Nanobody substitutions against a bacterial RelE/ParE family toxin

The target was a type II toxin-antitoxin system toxin of the RelE/ParE family.

Target sequence: MSEDSNYQIVFSPQARKAFQKLPKKVQQRLDAKIILLAENPRPPGVVALQGYLGLLRLRVGNYRVIYQVEDDRLLVIVIKVAHRRDVYRRKN

Starting nanobody, numbered sequentially: DVQLQASGGGSVQAGGSLRLSCVASQNLFSFFSLGWYRQVPGSQRERVALIIDILTNYAGSVEGRFTISRDNAKNSIYLQMNNLKPEDSAVYYCRAKNRGSYWGQGTQVTVSS

The two are predicted to dock like this:
């Protein structure tokens, strides 16, 4: 009697490239946490990113996942994946 | 009217390997989620492996032994199962999901001690 995951998860081109460059062990840890967003896009510990509407931040160890939820489309868009030191550094 | 055709099941001794295949009747990019599930009679169907976009995830009981993959040109999803154990015996179902949820017909895997 299982219900399916309700949200689609997609990566922006930039987030996809960043994710694929990470060490495999880090990718596995991120996999485990990001995939849960399909069932609950706002799990405990997620915070709204200050200064920008609609963006959420998921913490996974020393890494941060910035994402957007479009509830009317049942869509989670992963915008950025970066080490906590780098999450706000890159421009444009 | 999405159709999924699963194959590759069979009987093997513990420690052996099998590769399951699942052919979809349409392009795999039309789905948000691709996966393999398994069911033992009398139990609920359990998720074994999942692909969502670039993410892959595995049940803890199979991690390190099973690998899910896809071949987009062949509209096919695979499950490579290594170091099989008797507790892996089950009917294995492939699944593809977009707004709808579509299942293959199942393929039996039997692992003997």
């Amino acid at each position: 009697m299982s219900e399916d995951s309700n949200y689609q998860i997609v990566f922006s081109p930039q987030a996809r490239k960043a994710f694929q460059k990470l060490p495999k062990k880090v990718q596995q840890r991120l996999d485990a946490k990001i995939i849960l967003l399909a069932e609950n896009p706002r799990p405990p510990g997620v915070v709204a990113l200050q200064g920008y509407l609609g963006l959420l931040r998921l913490r996974v160890g020393n890494y941060r996942v910035i994402y957007q939820v479009e509830d009317d489309r049942l869509l989670v868009i992963v915008i950025k994946v970066a080490h906590r030191r780098d999450v706000y550094r890159r421009k444009n | 009217d999405v159709q999924l055709q699963a194959s590759g099941g069979g009987s093997v001794q513990a420690g052996g390997s099998l590769r399951l295949s699942c052919v979809a009747s349409q392009n795999l990019f039309s789905f948000f989620s691709l996966g393999w599930y398994r069911q033992v009679p009398g139990s609920q169907r359990e998720r074994v492996a999942l692909i969502i976009d670039i993410l892959t995830n595995y049940a803890g009981s199979v991690e390190g032994r099973f690998t899910i993959s896809r071949d987009n040109a062949k509209n096919s999803i695979y499950l490579q199962m290594n170091n099989l154990k008797p507790e892996d015996s089950a009917v294995y179902y492939c699944r593809a999901k977009n707004r709808g949820s579509y299942w293959g017909q199942g393929t039996q895997v039997t692992v003997s001690s």

All structures and binding effects here were computed, and none was measured.

Trial 1. D53→W in CDR2 was predicted to weaken binding. In the starting design, the first baseline, D53 lay against target V10 and F11 and formed a salt bridge with target R16. The variant could not be placed reliably, perhaps because tryptophan removed the charge pairing and added considerable bulk.

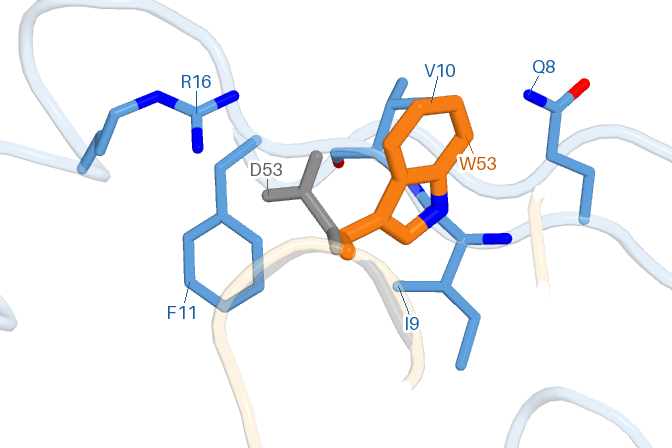
D53→W laid onto the baseline pose near target V10, F11 and R16, with the old side chain gray, the new one orange and target residues blue. Here and below, any dashes link polar atoms that lie close in one sampled model; the text follows the consensus of the predictions, so the two can differ.

Trial 2. L34→M, I54→F and S101→D together came out behind in the prediction. I54 in CDR2 had nestled against target F11, R16 and F19, whereas L34 in CDR1 had no consistent contact and S101 in CDR3 only grazed target D4. Phenylalanine may have crowded its site, but the pose was uncertain and the substitutions were not separated.

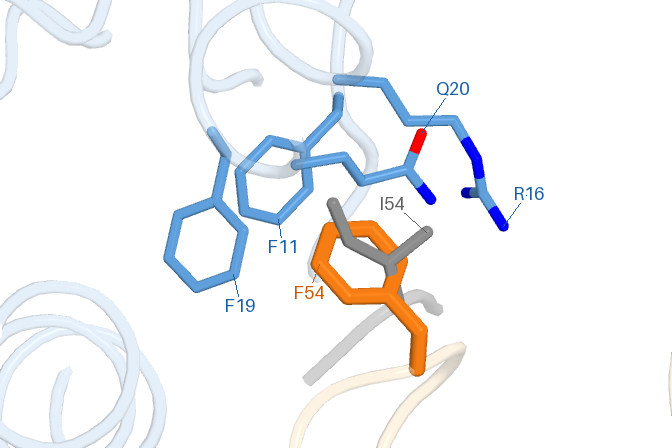
I54→F near target F11, R16, F19 and Q20.

Trial 3. With F32→Y, I54→P and K97→G, the nanobody was less likely to bind, by the model. F32 in CDR1 had rested on target Q8, and K97 in CDR3 had brushed target D4 and S5. No dependable pose emerged. Proline could have distorted CDR2, though either accompanying change might have contributed.

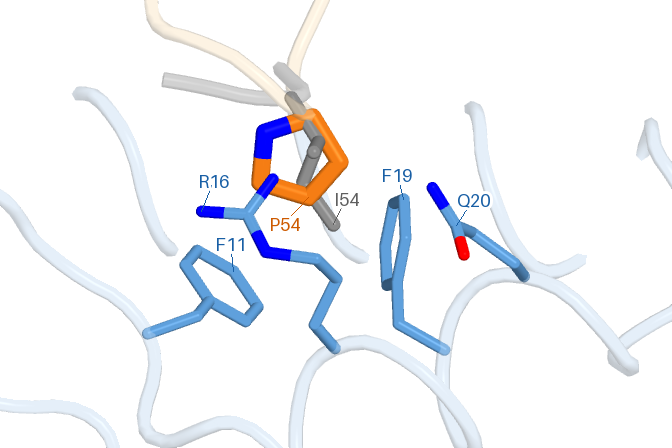
I54→P beside target F11, R16 and F19.

Trial 4. The CDR2 combination D53→V, I54→V and L55→F was expected to hurt. L55 had occupied a largely hydrophobic patch formed by target F11, F19, D31, I34 and I35. The combination enlarged that side chain, shortened its neighbor and removed the acid that paired with R16. The binder's placement became unclear, and no single substitution could be blamed.

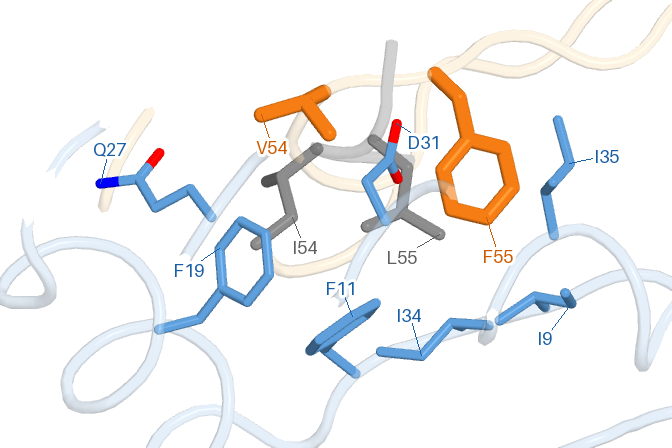
L55→F and I54→V near target F11, F19, D31, I34 and I35.

Trial 5. I54→G alone came out behind in the prediction. Glycine left no side chain to cover target F11, R16 and F19, and the model found no convincing arrangement. Lost nonpolar contact and a looser loop were both plausible causes.

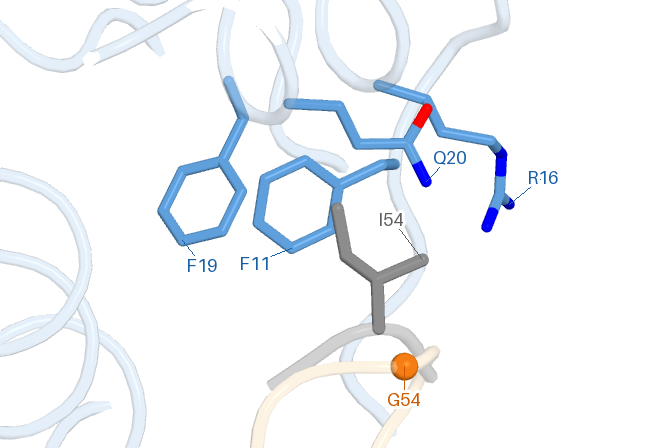
I54→G laid onto the baseline pose, with target F11, R16 and F19.

Trial 6. D53→E was predicted to strengthen binding. Glutamate kept the contacts with target V10 and F11 and the salt bridge with R16, and added a hydrogen bond to the F11 backbone. Its extra methylene probably let the acid reach both the strand and the helical arginine. This variant became the baseline.

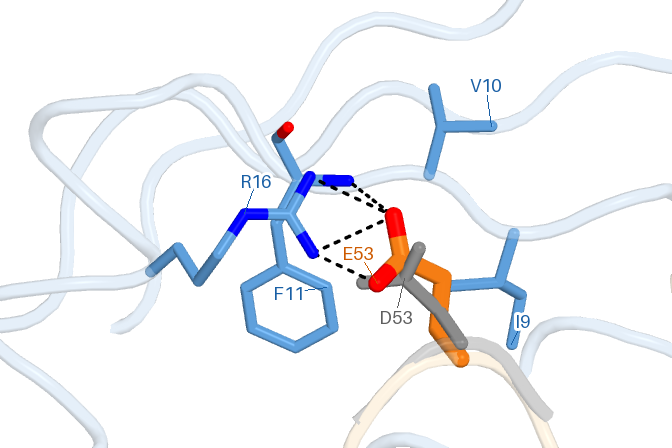
D53→E beside target V10, F11 and R16.

Trial 7. E53→S made binding far less likely, by the model, and left the pose unresolved. Serine can form hydrogen bonds, but it is short and uncharged. It presumably could not replace glutamate's links to target R16 and the F11 backbone.

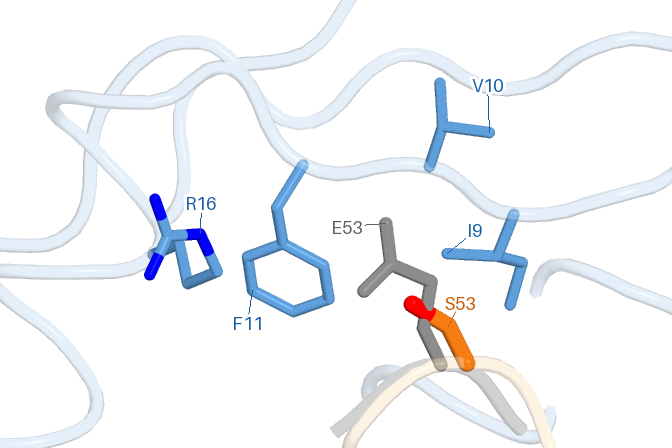
E53→S near target V10, F11 and R16.

Trial 8. E53→D, L55→Y and R95→K together came out far behind in the prediction, without a trustworthy pose. The first reversed the gain of trial 6, and the second put a large ring with a hydroxyl at the hydrophobic patch. R95 in CDR3 had paired with target D4 in the starting design but only skimmed target E3 in this baseline, so the CDR2 changes seemed likelier causes.

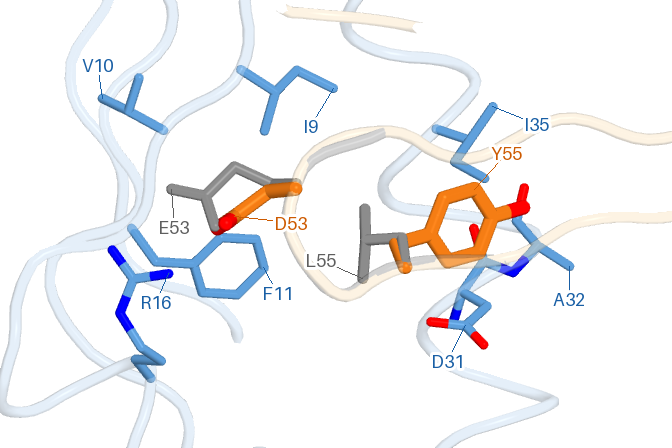
L55→Y and E53→D laid onto the baseline pose, with target F11, R16, D31 and I35.

Trial 9. T56→R in CDR2 was expected to help. Both residues hydrogen-bonded to target D31 through their own backbone, and elsewhere binder E63 gained a hydrogen bond to target Q28. A positive charge near D31 might have been favorable, but no salt bridge appeared, so the contacts did not clearly explain the gain. R56 joined E53 in the baseline.

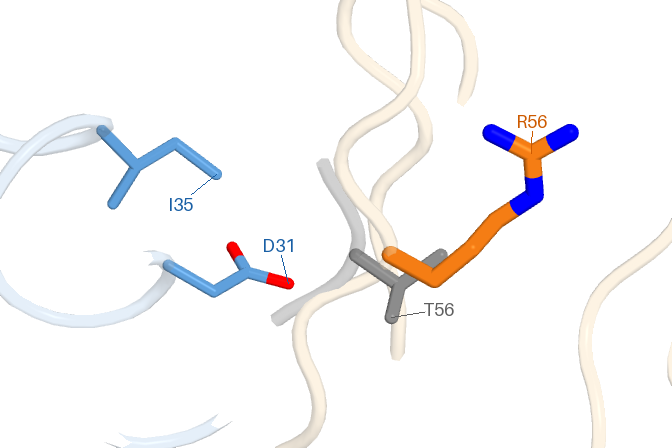
T56→R near target D31 and I35.

Trial 10. K97→R left predicted binding about the same. Lysine now lay against target D4 and S5 and hydrogen-bonded to the S5 backbone, whereas arginine rested on target N6. The even exchange suggested that these particular contacts mattered little. The baseline kept K97.

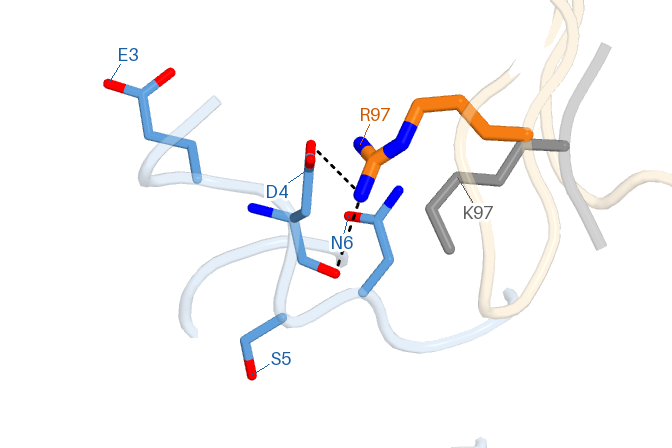
K97→R beside target D4, S5 and N6.

Trial 11. E53→V, N57→L and S101→Y were together predicted to weaken binding greatly. N57 in CDR2 had leaned on target I35, and S101 had hardly reached D4. The variant had no reliable placement. Losing glutamate's salt bridge and hydrogen bond could have been enough, as trial 7 suggested, which left the other substitutions unjudged.

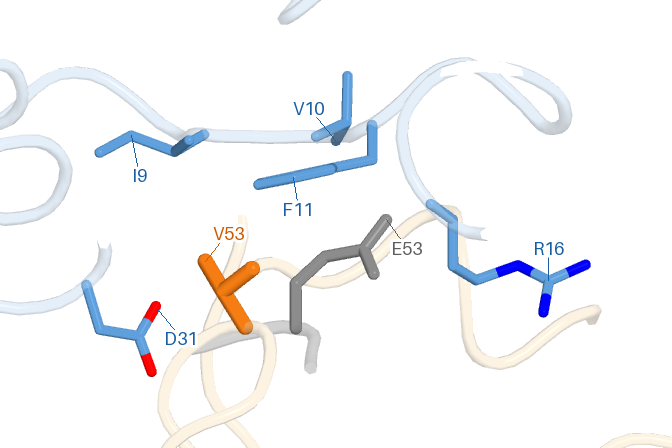
E53→V near target V10, F11 and R16.

Trial 12. F32→Q, E53→D and I54→F made the nanobody much less likely to bind, by the model. They removed the ring resting on target Q8, shortened the acid facing R16 and added bulk beside F11 and F19. The pose was again uncertain. F54 had now appeared in two losing combinations, though never alone.

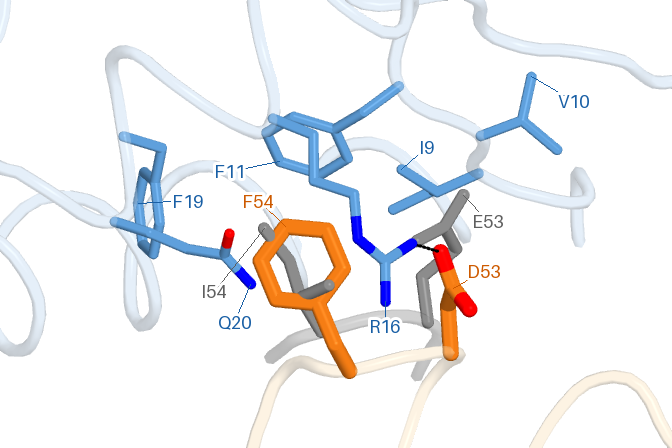
I54→F and E53→D near target V10, F11, R16 and F19.

Trial 13. I54→V, N57→G and S101→F together came out far ahead in the prediction. V54 kept target F11, R16 and F19 and also touched Q20, while binder L55 gained contact with target I9. G57 only grazed I35, and F101 had no persistent contact. Binder E63 lost its hydrogen bond to Q28, and K97 lost its contact with D4 and its bond to the S5 backbone.

The smaller residues at 54 and 57 may have let CDR2 settle more closely, although no substitution could be credited alone. V54 had also been in the losing combination of trial 4, so its value may depend on its neighbors. All three substitutions entered the baseline.

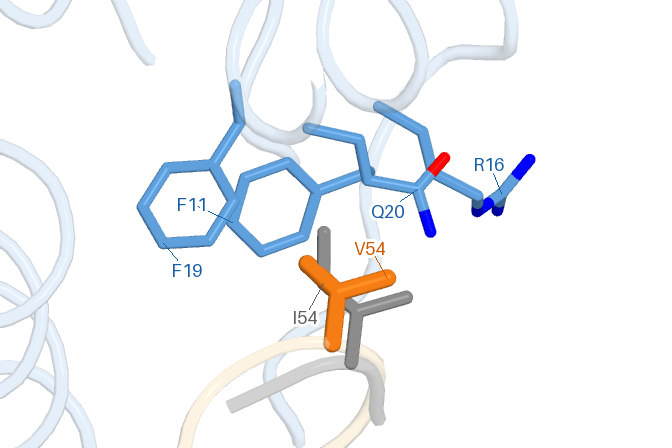
I54→V beside target F11, R16, F19 and Q20.

Trial 14. I52→F in CDR2 was expected to hurt badly. Isoleucine had bridged target I9 on the strand and I35 on a helix. Phenylalanine is also hydrophobic, yet it gave no credible pose, suggesting that the space suited a branched aliphatic side chain better than a broad ring.

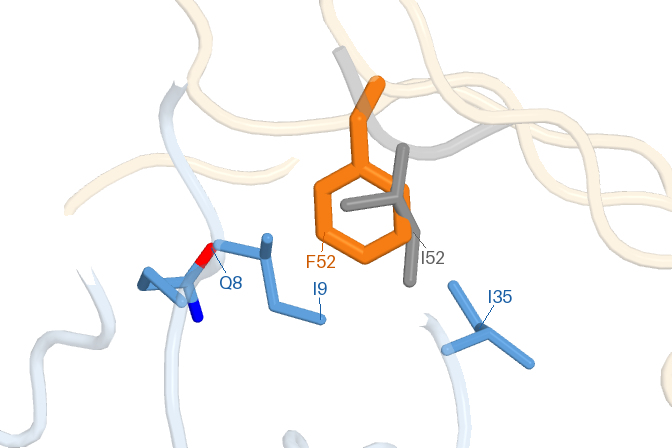
I52→F near target Q8, I9 and I35.

Trial 15. L55→D was predicted to weaken binding sharply. Leucine had sat among target I9, F11, F19, I34 and I35. The variant could not be positioned with confidence, probably because a charged group is costly to bury on such a nonpolar surface.

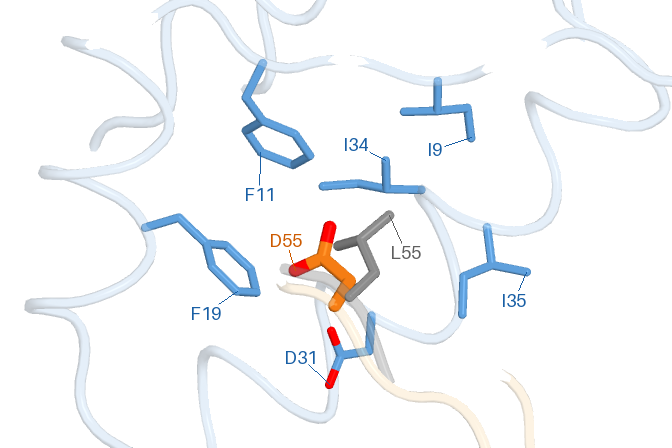
L55→D laid onto the baseline pose, with target I9, F11, F19, I34 and I35.

Trial 16. F32→I came out behind in the prediction. Isoleucine still touched target Q8, so no change of partner explained the loss. The flat aromatic ring may have covered the glutamine better. The baseline kept F32.

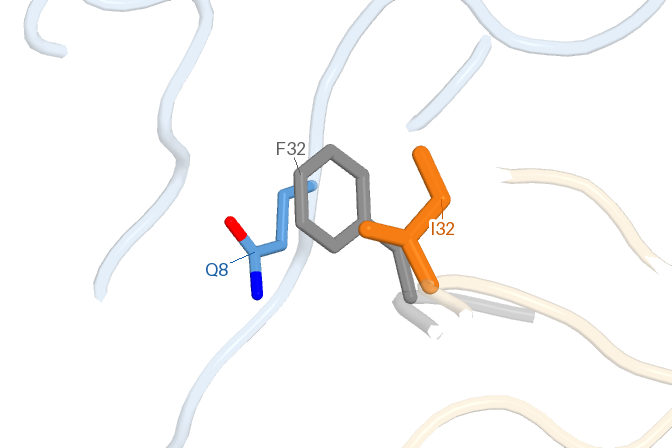
F32→I against target Q8.

Trial 17. L55→Y alone made binding far less likely, by the model, and no clear pose remained. Tyrosine's size and hydroxyl probably fitted poorly where leucine had met target I9, F11, F19, I34 and I35. This substitution might therefore have accounted for much of the loss in trial 8.

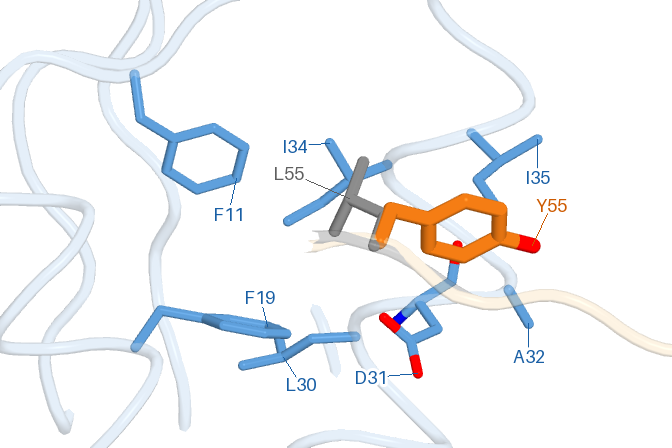
L55→Y laid onto the baseline pose, with target F11, F19, D31, I34 and I35.

The best design overall came from trial 13 and carried D53→E, I54→V, T56→R, N57→G and S101→F. It came out far ahead of the start in the prediction, with a confidently modelled interface.

Final sequence: DVQLQASGGGSVQAGGSLRLSCVASQNLFSFFSLGWYRQVPGSQRERVALIIEVLRGYAGSVEGRFTISRDNAKNSIYLQMNNLKPEDSAVYYCRAKNRGFYWGQGTQVTVSS

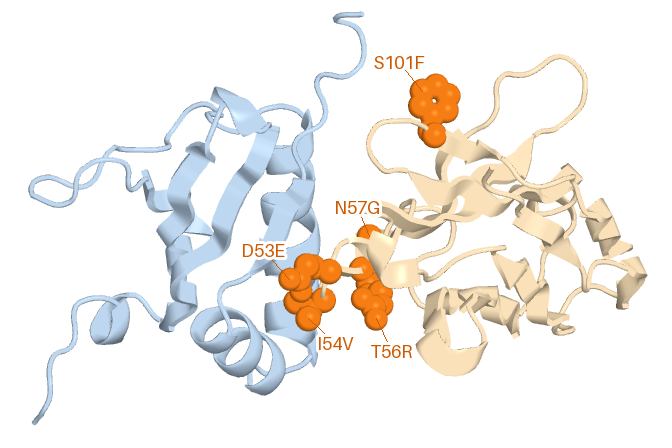
The final complex, with the target pale blue, the binder pale orange and the side chains that differ from the start shown as orange spheres.

The predictions favored an interface carried by CDR2, with compact aliphatic side chains on the target's hydrophobic patch: I52 against I9 and I35, V54 against F11, R16, F19 and Q20, and L55 among I9, F11, F19, I34 and I35. Beside these, they preferred glutamate at binder position 53, acidic to pair with target R16 and long enough to bond to the F11 backbone. They also favored R56, whose backbone bonded to target D31, and F32 against target Q8. G57 and F101 were supported only in combination with V54.

The predictions argued against losing the acid at 53, glycine at 54, phenylalanine at 52, aspartate or tyrosine at 55, and isoleucine at 32. Phenylalanine at 54 or 55 and proline at 54 were suspect, but were tried only alongside other substitutions. Contacts between CDR3 and the target's N-terminal loop appeared dispensable.